Minibinder substitutions against a Pseudolysinimonas DUF4259 domain-containing protein

Target sequence: MGTWGPGVFENDETMDFLWEVEEGGVDALRDALDQMIDAAGRPESWAESTAIAAAAIIAAAYDGRADLLPEEATALLSTLTPLILEDQALRDRARYAVHRVLTGDSELLELWRSSGESDAAIAAIAEVQSRLSD

Starting minibinder, 86 residues: SAEKEIREQRKRIREILRAMQAKAKEIVPTEEYMHLLAGFYRIYGAKSSGELSEEAAEEIAEELAEKLSPEALRLLYEYFELIKAQ

The predicted pose of the binder on its target:
Amino acid sequence: MGTWGPGVFENDETMDFLWEVEEGGVDALRDALDQMIDAAGRPESWAESTAIAAAAIIAAAYDGRADLLPEEATALLSTLTPLILEDQALRDRARYAVHRVLTGDSELLELWRSSGESDAAIAAIAEVQSRLSD
Amino acid sequence: SAEKEIREQRKRIREILRAMQAKAKEIVPTEEYMHLLAGFYRIYGAKSSGELSEEAAEEIAEELAEKLSPEALRLLYEYFELIKAQ
């Protein structure tokens, strides 16, 4: 039950991360991105997952579309959006984090390859990437 | 409250998982580590769904036995033991 699909929020780890976002606001998004980006060596899969989840929330703030977010994340968006839009560096770090997952040596994607669902996982992450582009 | 207790329990089993990942990464070779990590996530998922038992952990270990050294299997059981009381 810990994972029920290859979507960004289709697992307990990223859904539980939303509790951190509820408590910490935009700082929790920033911390998740930094934990992944600043990791020594290859980032661990949990850091990649939470960084991608933060990036998905940031993307939704910028394009005004919450259709890929779970209800729990959508509920936080109205409070988070003004703070996200104030901090342009946050989107740049989100773009960088997602790019590294898609193009680098990703532990998260290696796990998905072992399960045979890597194409769907990559597609979900690529959707987040495309929504961060303007 | 009951919701707060669930959040704290889930936080504890996640923190234990992350510690076990870090430990395993230092101890086992890279290819074996990825199989072990998949095993950790299977135990984590079973605990989260209320389906973790000694039988479930043994089944996971049996399915991974030809891919994991005795040291890696020990780490798999270590994670099970750490979270079964959570």
């Amino acid at each position: 039950m810990g994972t029920w699909g290859p979507g960004v929020f289709e697992n307990d780890e990223t859904m539980d991360f939303l509790w951190e976002v509820e408590e910490g606001g935009v700082d929790a998004l920033r911390d998740a991105l930094d934990q992944m980006i600043d990791a020594a060596g290859r980032p661990e899969s949990w850091a990649e997952s939470t960084a991608i989840a933060a990036a998905a929330i940031i993307a939704a703030a910028y394009d005004g579309r919450a259709d890929l977010l779970p209800e729990e994340a959508t509920a936080l968006l109205s409070t988070l959006t003004p703070l996200i839009l104030e901090d342009q560096a946050l989107r740049d770090r989100a773009r960088y984090a997602v790019h590294r997952v898609l193009t680098g040596d990703s532990e998260l994607l290696e796990l998905w390859r072992s399960s045979g669902e890597s194409d769907a996982a990559i597609a979900a992450i690529a959707e987040v990437q495309s929504r961060l582009s303007d | 409250s009951a919701e707060k207790e669930i959040r704290e329990q889930r936080k504890r089993i996640r923190e234990i998982l992350r510690a076990m990942q870090a430990k395993a990464k230092e101890i086992v070779p890279t290819e074996e580590y990825m199989h072990l990590l998949a095993g950790f996530y299977r135990i984590y998922g079973a605990k989260s769904s209320g389906e973790l038992s000694e039988e479930a952990a043994e089944e996971i270990a049996e399915e991974l036995a030809e891919k994991l050294s005795p040291e890696a299997l020990r780490l798999l059981y270590e994670y099970f033991e750490l979270i079964k009381a959570q």

The site is a largely acidic, helical surface of the target. Binder helix 1 directs Arg7, Arg10, Arg14 and Arg18 at a stretch holding target Asp12, Glu13, Asp16, Trp19 and Glu22, while its Lys25 pairs with target Glu107. From binder helix 2, Met34, Leu37 and Tyr41 cover the patch formed by target Glu107, Glu110 and Leu111. All structures and binding effects here are computed rather than measured, and may be mistaken.

Substitutions are always in the binder. Each mutant is built on and compared with the current lead, the best design up to that point, which is initially the starting sequence.

Mutant 1. With the current lead as the baseline, R14A+R18I+S48K sharply lowers predicted affinity. In the lead, binder Arg14 forms a salt bridge with target Asp16, and Arg18 pairs with target Glu13 while resting against Trp46. Binder Ser48 only grazes target Asp12. The mutant has no reliable bound structure. Removing two positive charges that face carboxylates is a likely cause, though the substitutions are not tested separately.

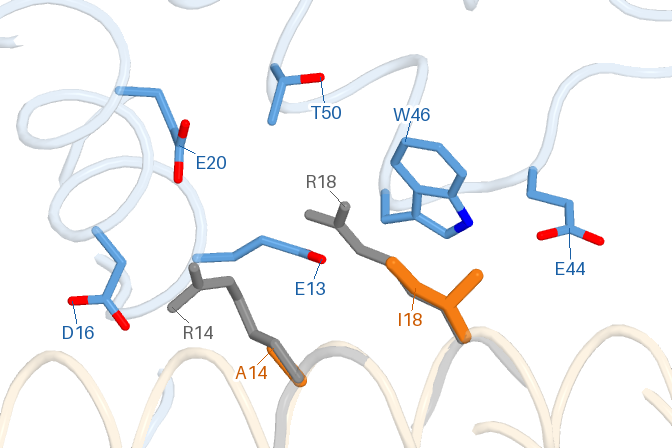
R14A and R18I laid onto the lead's pose near target Glu13, Asp16 and Trp46, with old side chains gray, new ones orange and target residues blue. Only one of the repeated predictions is pictured each time, with dashes for its possible hydrogen bonds; the text follows the consensus of the predictions, so the two can differ.

Mutant 2. Engineered into the current lead, R7H is predicted to loosen binding. Binder Arg7, on helix 1, lies against target Trp19 and forms a salt bridge with Glu22. Histidine still meets Trp19 and also touches Asp16, but it is shorter and mostly uncharged, and the salt bridge disappears. Binder Arg10 also loses target Trp19, and binder Tyr44 loses target Asp12. The position appears to need both reach and charge.

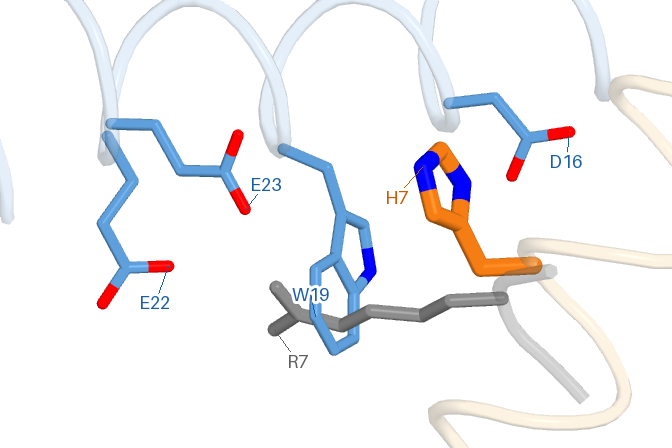
R7H beside target Asp16, Trp19 and Glu22.

Mutant 3. Here R18E+S48D lowers predicted binding severely, and the complex can no longer be modelled with confidence. Glutamate replaces the binder arginine that pairs with target Glu13, and aspartate replaces a serine close to target Asp12. Both put negative charge beside negative charge, so repulsion could arise at either position.

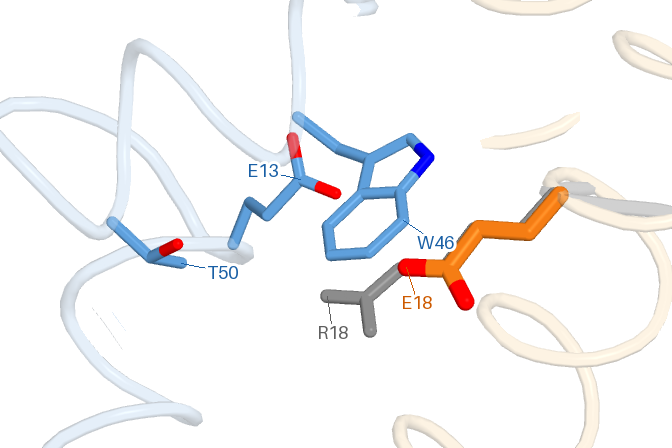
R18E laid onto the lead's pose, near target Glu13, Trp46 and Thr50.

Mutant 4. The computed verdict on Q21N+K25L+M34Y is strongly detrimental. In the lead, binder Gln21 just brushes target Glu44, Ser45, Trp46 and Glu107, Lys25 forms a salt bridge with Glu107, and Met34 fits against Glu107, Glu110 and Leu111. No dependable pose emerges for the mutant. Leucine cannot keep the salt bridge, and a rigid tyrosine ring may not fit where methionine does, but their effects cannot be told apart.

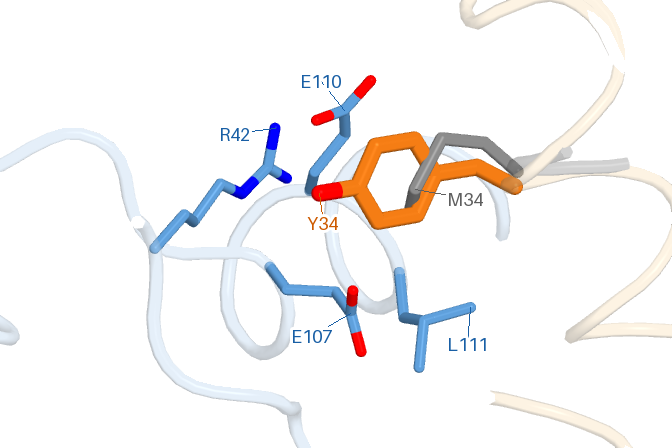
M34Y laid onto the lead's pose, among target Glu107, Glu110 and Leu111.

Mutant 5. M34P+Y44R, within the binder's second helix, is predicted to disfavor binding. Proline keeps only target Glu110 from the patch that Met34 covers, and it can also strain a helix. Binder Arg44 trades the tyrosine's contact with target Asp12 for a salt bridge to Glu13, and binder Tyr41 gains a hydrogen bond to target Ser45. These polar gains apparently do not make up for the lost packing.

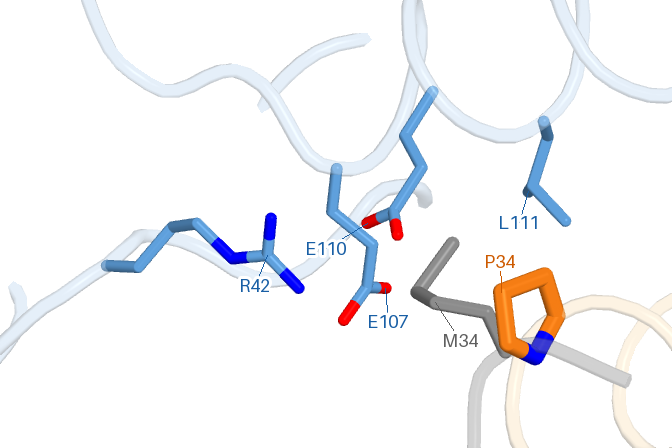
M34P with target Glu107, Glu110 and Leu111.

Mutant 6. Introduced into the current lead, R10A+R14Q produces a large loss in predicted binding. Binder Arg10 forms salt bridges with target Asp12 and Asp16 and leans on Trp19, while Arg14 also pairs with Asp16. Alanine removes nearly the whole side chain, and glutamine offers polarity without charge. The mutant cannot be placed reliably on the target, which suggests that these aspartates need positive partners.

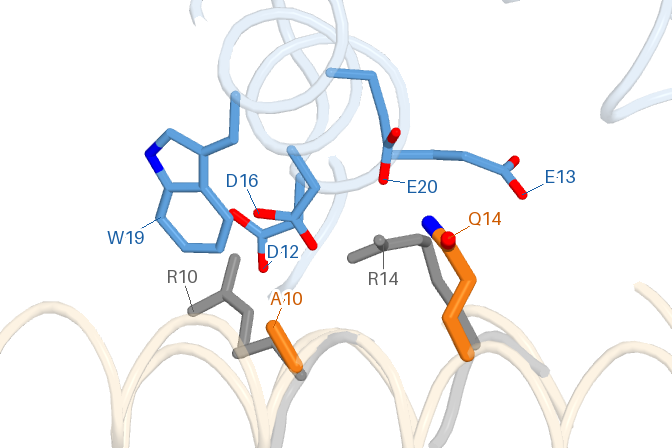
R10A and R14Q near target Asp12, Glu13, Asp16 and Trp19.

Mutant 7. Relative to the current lead, L17Q raises predicted affinity. Neither leucine nor glutamine at this helix 1 position makes a lasting contact with the target. The differences appear elsewhere: binder Gln21 and Tyr33 gain hydrogen bonds to target Glu44, and binder Tyr41 gains one to target Ser45. The effect seems indirect, perhaps through a small shift in how the binder's helices sit together. This mutant becomes the current lead.

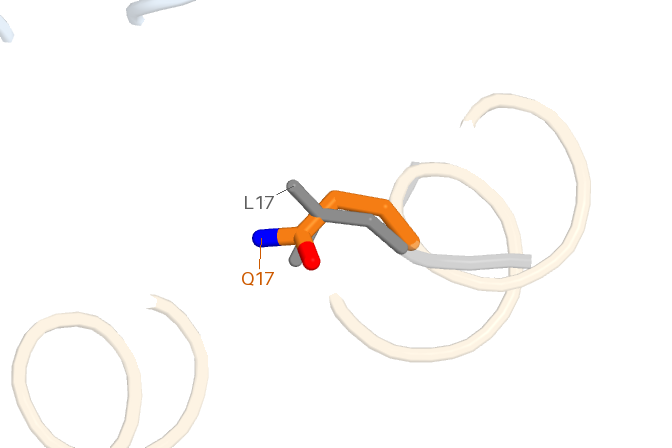
L17Q, with no target residue close enough to be drawn.

Mutant 8. Engineered into the new lead, T30I loosens modelled binding. Binder residue 30, on helix 2, makes only glancing contact with target Arg42 as either threonine or isoleucine. However, binder Tyr33 loses its hydrogen bond to target Glu44, and binder Arg14 loses a salt bridge that it makes with target Glu20 in this lead. Threonine's hydroxyl can cap a helix, so it may help position nearby Tyr33 in a way isoleucine cannot.

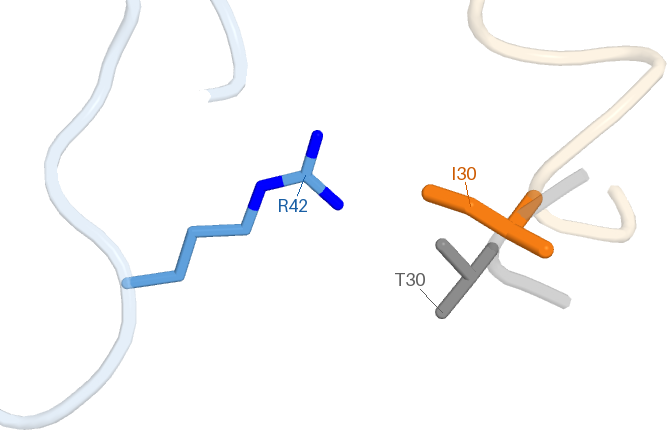
T30I next to target Arg42.

Mutant 9. Here Q21M lowers predicted binding. Methionine at this helix 1 position reaches the ring of target Trp46, but it cannot reproduce the hydrogen bond from binder Gln21 to target Glu44. The bond from binder Tyr33 to the same glutamate goes too. In this lead, the new hydrophobic contact seems to be worth less than the polar contacts it displaces.

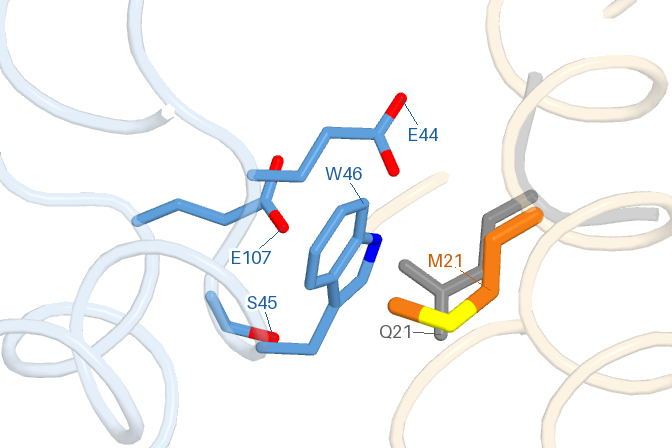
Q21M among target Glu44, Ser45, Trp46 and Glu107.

Mutant 10. T30I+M34L is computed to be highly detrimental. Binder Ile30 again only skims target Arg42. Leu34 retains target Glu110 and Leu111 but not Glu107, which binder Leu37 also loses. Binder Gln21 and Tyr33 both let go of target Glu44. The predicted drop exceeds that of T30I alone, suggesting that the shorter, branched leucine adds a cost of its own.

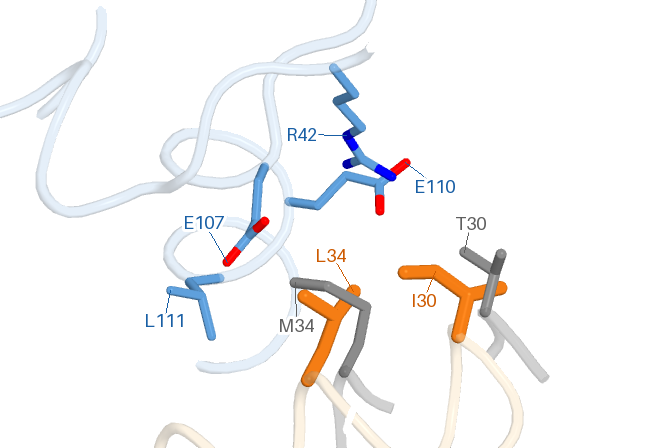
T30I and M34L near target Arg42, Glu107, Glu110 and Leu111.

Mutant 11. Y44K, within the binding region, has a roughly neutral influence on predicted binding. In the current lead, binder Tyr44 lies against target Met1, Gly2 and Asp12 and hydrogen-bonds to Asp12. Lysine gives these up for a salt bridge with target Glu13. The exchange looks about even, and the lead keeps its tyrosine.

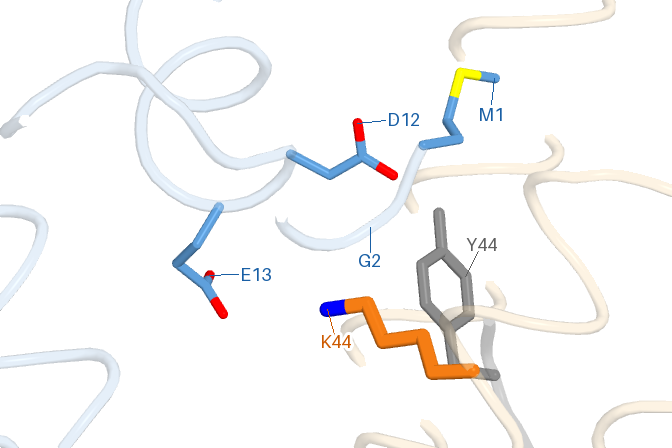
Y44K with target Met1, Gly2, Asp12 and Glu13.

Mutant 12. Introduced into the current lead, E8R+T30I produces a loss in predicted binding. Binder position 8, on helix 1, has no persistent target contact with either charge, and Ile30 remains at the fringe of target Arg42. Binder Tyr33 once more loses its bond to target Glu44. The result resembles T30I alone, so extra positive charge without a partner brings no evident rescue.

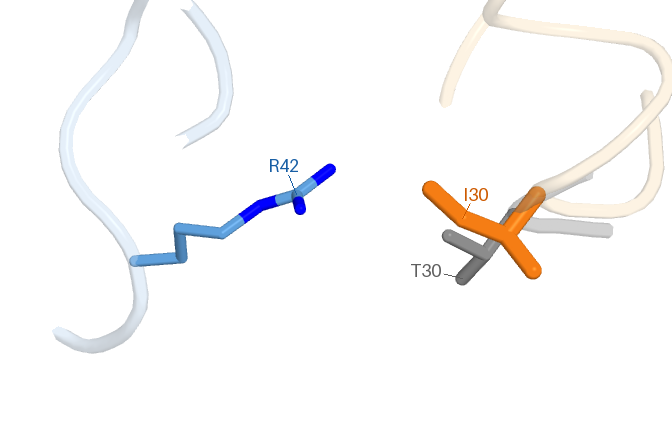
T30I and the nearby target Arg42.

Mutant 13. With the current lead as the baseline, M34L lowers predicted affinity. Binder Met34 spans target Glu107, Glu110 and Leu111, whereas leucine here reaches only Glu110. Binder Gln21 also loses its bond to target Glu44, and binder Tyr41 comes away from target Leu111. Since both side chains are hydrophobic, methionine's length and flexibility are probably what suit this patch.

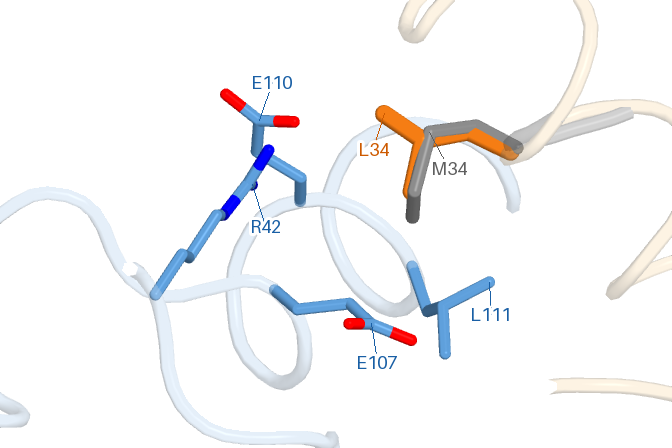
M34L facing target Glu107, Glu110 and Leu111.

Mutant 14. Engineered into the current lead, R18W is predicted to loosen binding greatly, leaving no trustworthy pose. Binder Arg18 both pairs with target Glu13 and lies against Trp46. Tryptophan could in principle pack with Trp46, but it is bulky and offers Glu13 no charge. This single substitution isolates position 18 and points to a need for a slender, positive side chain.

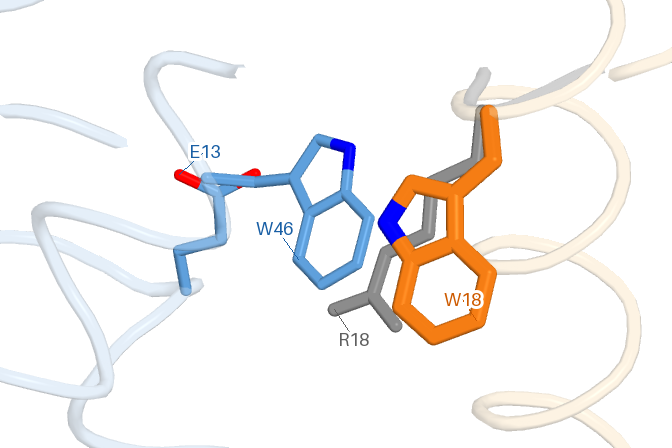
R18W with target Glu13 and Trp46.

Mutant 15. Here R10K+Q21D+Y44F lowers predicted binding steeply, and the bound arrangement becomes uncertain. Lysine keeps the charge of binder Arg10 but lacks the broad guanidinium group suited to bridging target Asp12 and Asp16. Binder Asp21 puts an acid where glutamine bonds to target Glu44, and Phe44 lacks the hydroxyl that can bond to target Asp12. Any of these could contribute.

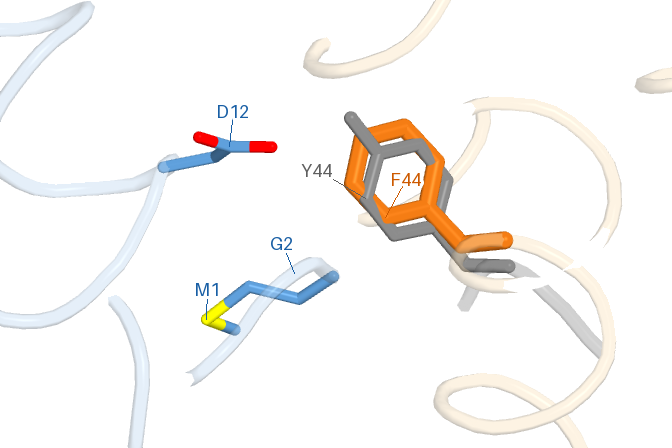
Y44F beside target Met1, Gly2 and Asp12.

Mutant 16. The computed verdict on I13M+L37I+F80Y is beneficial. Binder positions 13, on helix 1, and 80, on helix 4, have no sustained target contact before or after. Binder Ile37 sits against target Glu107 and Leu111, as leucine does. Binder Gln21 and Tyr33 move their hydrogen bonds from target Glu44 to Glu107, and Tyr33 also settles against that side chain. Subtle repacking may be responsible, but no single substitution can take the credit. All three are carried forward in the new lead.

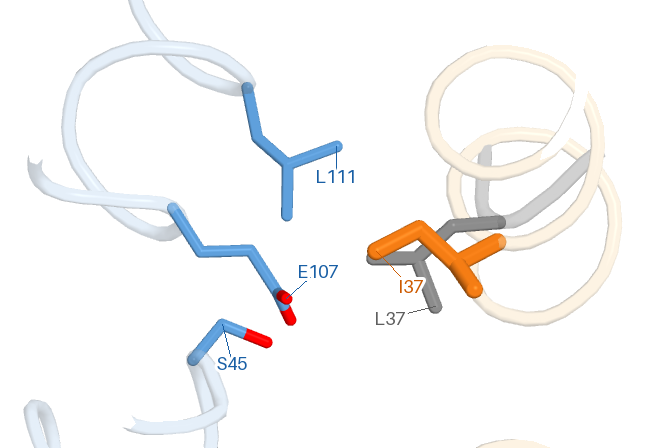
L37I with target Ser45, Glu107 and Leu111.

Mutant 17. A2E+Q21M, both in helix 1, is predicted to favor binding. Binder residue 2 stays clear of the target, while Met21 exchanges glutamine's hydrogen bond to target Glu107 for contact with Trp46. Q21M fares the opposite way in mutant 9, where binder Tyr33 also loses its bond to target Glu44. Tyr33 now holds Glu107 and keeps it, which may make the exchange worthwhile, although A2E could also contribute. The pair enters the current lead.

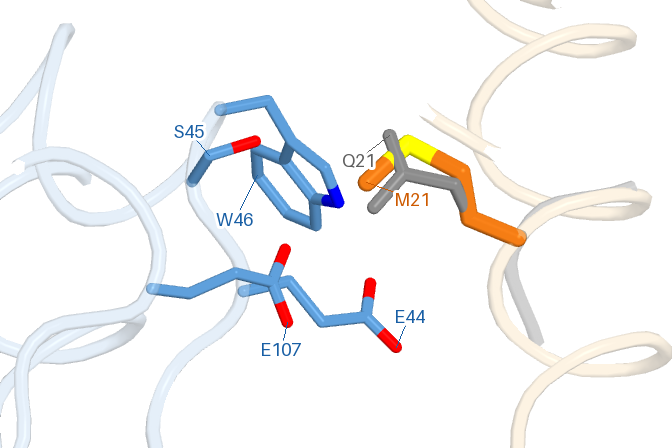
Q21M with target Trp46 and Glu107, alongside Glu44 and Ser45.

Mutant 18. Introduced into the current lead, R18H+Y41W produces a large loss in predicted binding. Binder His18 still touches target Trp46, but the salt bridge to Glu13 becomes a hydrogen bond. Binder Tyr41 contacts target Met1 and Leu111, bonds to Ser45 and shares a backbone hydrogen bond with Met1; tryptophan keeps only Leu111 and adds Thr3. Binder Tyr33 loses its bond to target Glu107, Ile37 slips off that residue, and Lys25 releases the backbone of target Arg42, while binder Tyr44 gains contact with target Asp12. Lost charge and a larger ring may both matter.

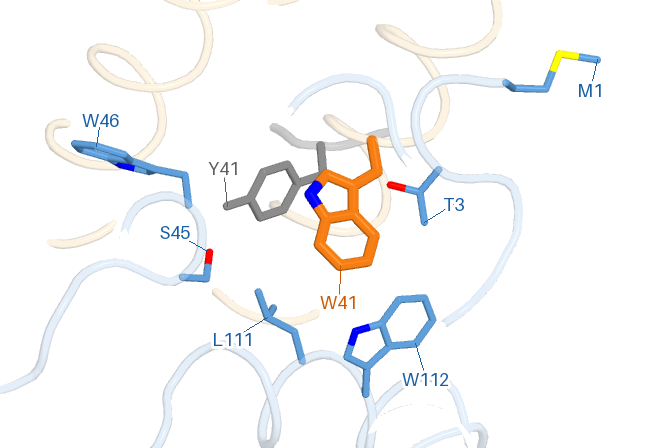
Y41W among target Met1, Thr3, Ser45 and Leu111.

The best design overall is mutant 17, which carries A2E+I13M+L17Q+Q21M+L37I+F80Y. It is predicted to bind far better than the starting design, with a confidently modelled interface.

Final sequence: SEEKEIREQRKRMREIQRAMMAKAKEIVPTEEYMHLIAGFYRIYGAKSSGELSEEAAEEIAEELAEKLSPEALRLLYEYYELIKAQ

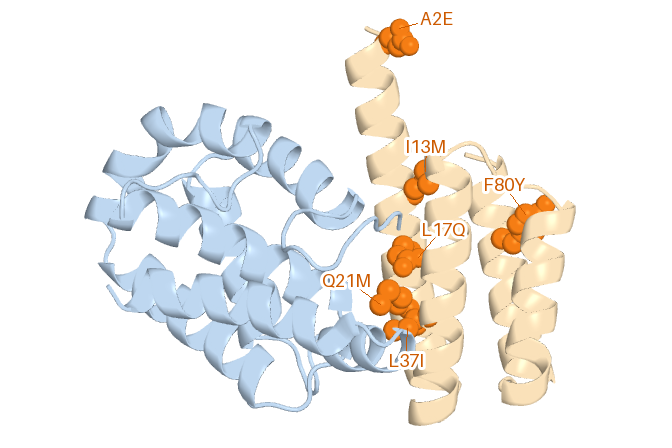
The whole final complex, with the target pale blue, the binder pale orange and side chains that differ from the start as orange spheres.

Against this target, the predictions favor a row of arginines on binder helix 1. Arg7 serves target Trp19 and Glu22, Arg10 serves Asp12, Asp16 and Trp19, Arg14 serves Asp16 and Glu20, and Arg18 serves Glu13 and Trp46. Long, positive side chains can pair with the acids and, at positions 7, 10 and 18, also lie against a tryptophan. Every mutant that alters this row has weaker predicted binding, though only positions 7 and 18 are tested alone.

On binder helix 2, they favor flexible Met34 and aliphatic Ile37 over the target's Glu107 and Leu111 patch. Tyrosines supply both packing and hydrogen bonds, Tyr33 with target Glu107 and Tyr41 with target Met1, Ser45 and Leu111. At the margins, binder Lys25 bonds to the backbone of target Arg42 and Ser48 to target Asp12, while position 44 tolerates tyrosine or lysine. Binder Met21 against target Trp46 is favored only in the later background, together with A2E. Positions out of contact, such as 17, can also help.

The predictions argue against removing or reversing the arginine charges, placing acids beside the target's carboxylates, shortening Met34 and replacing Thr30 with isoleucine.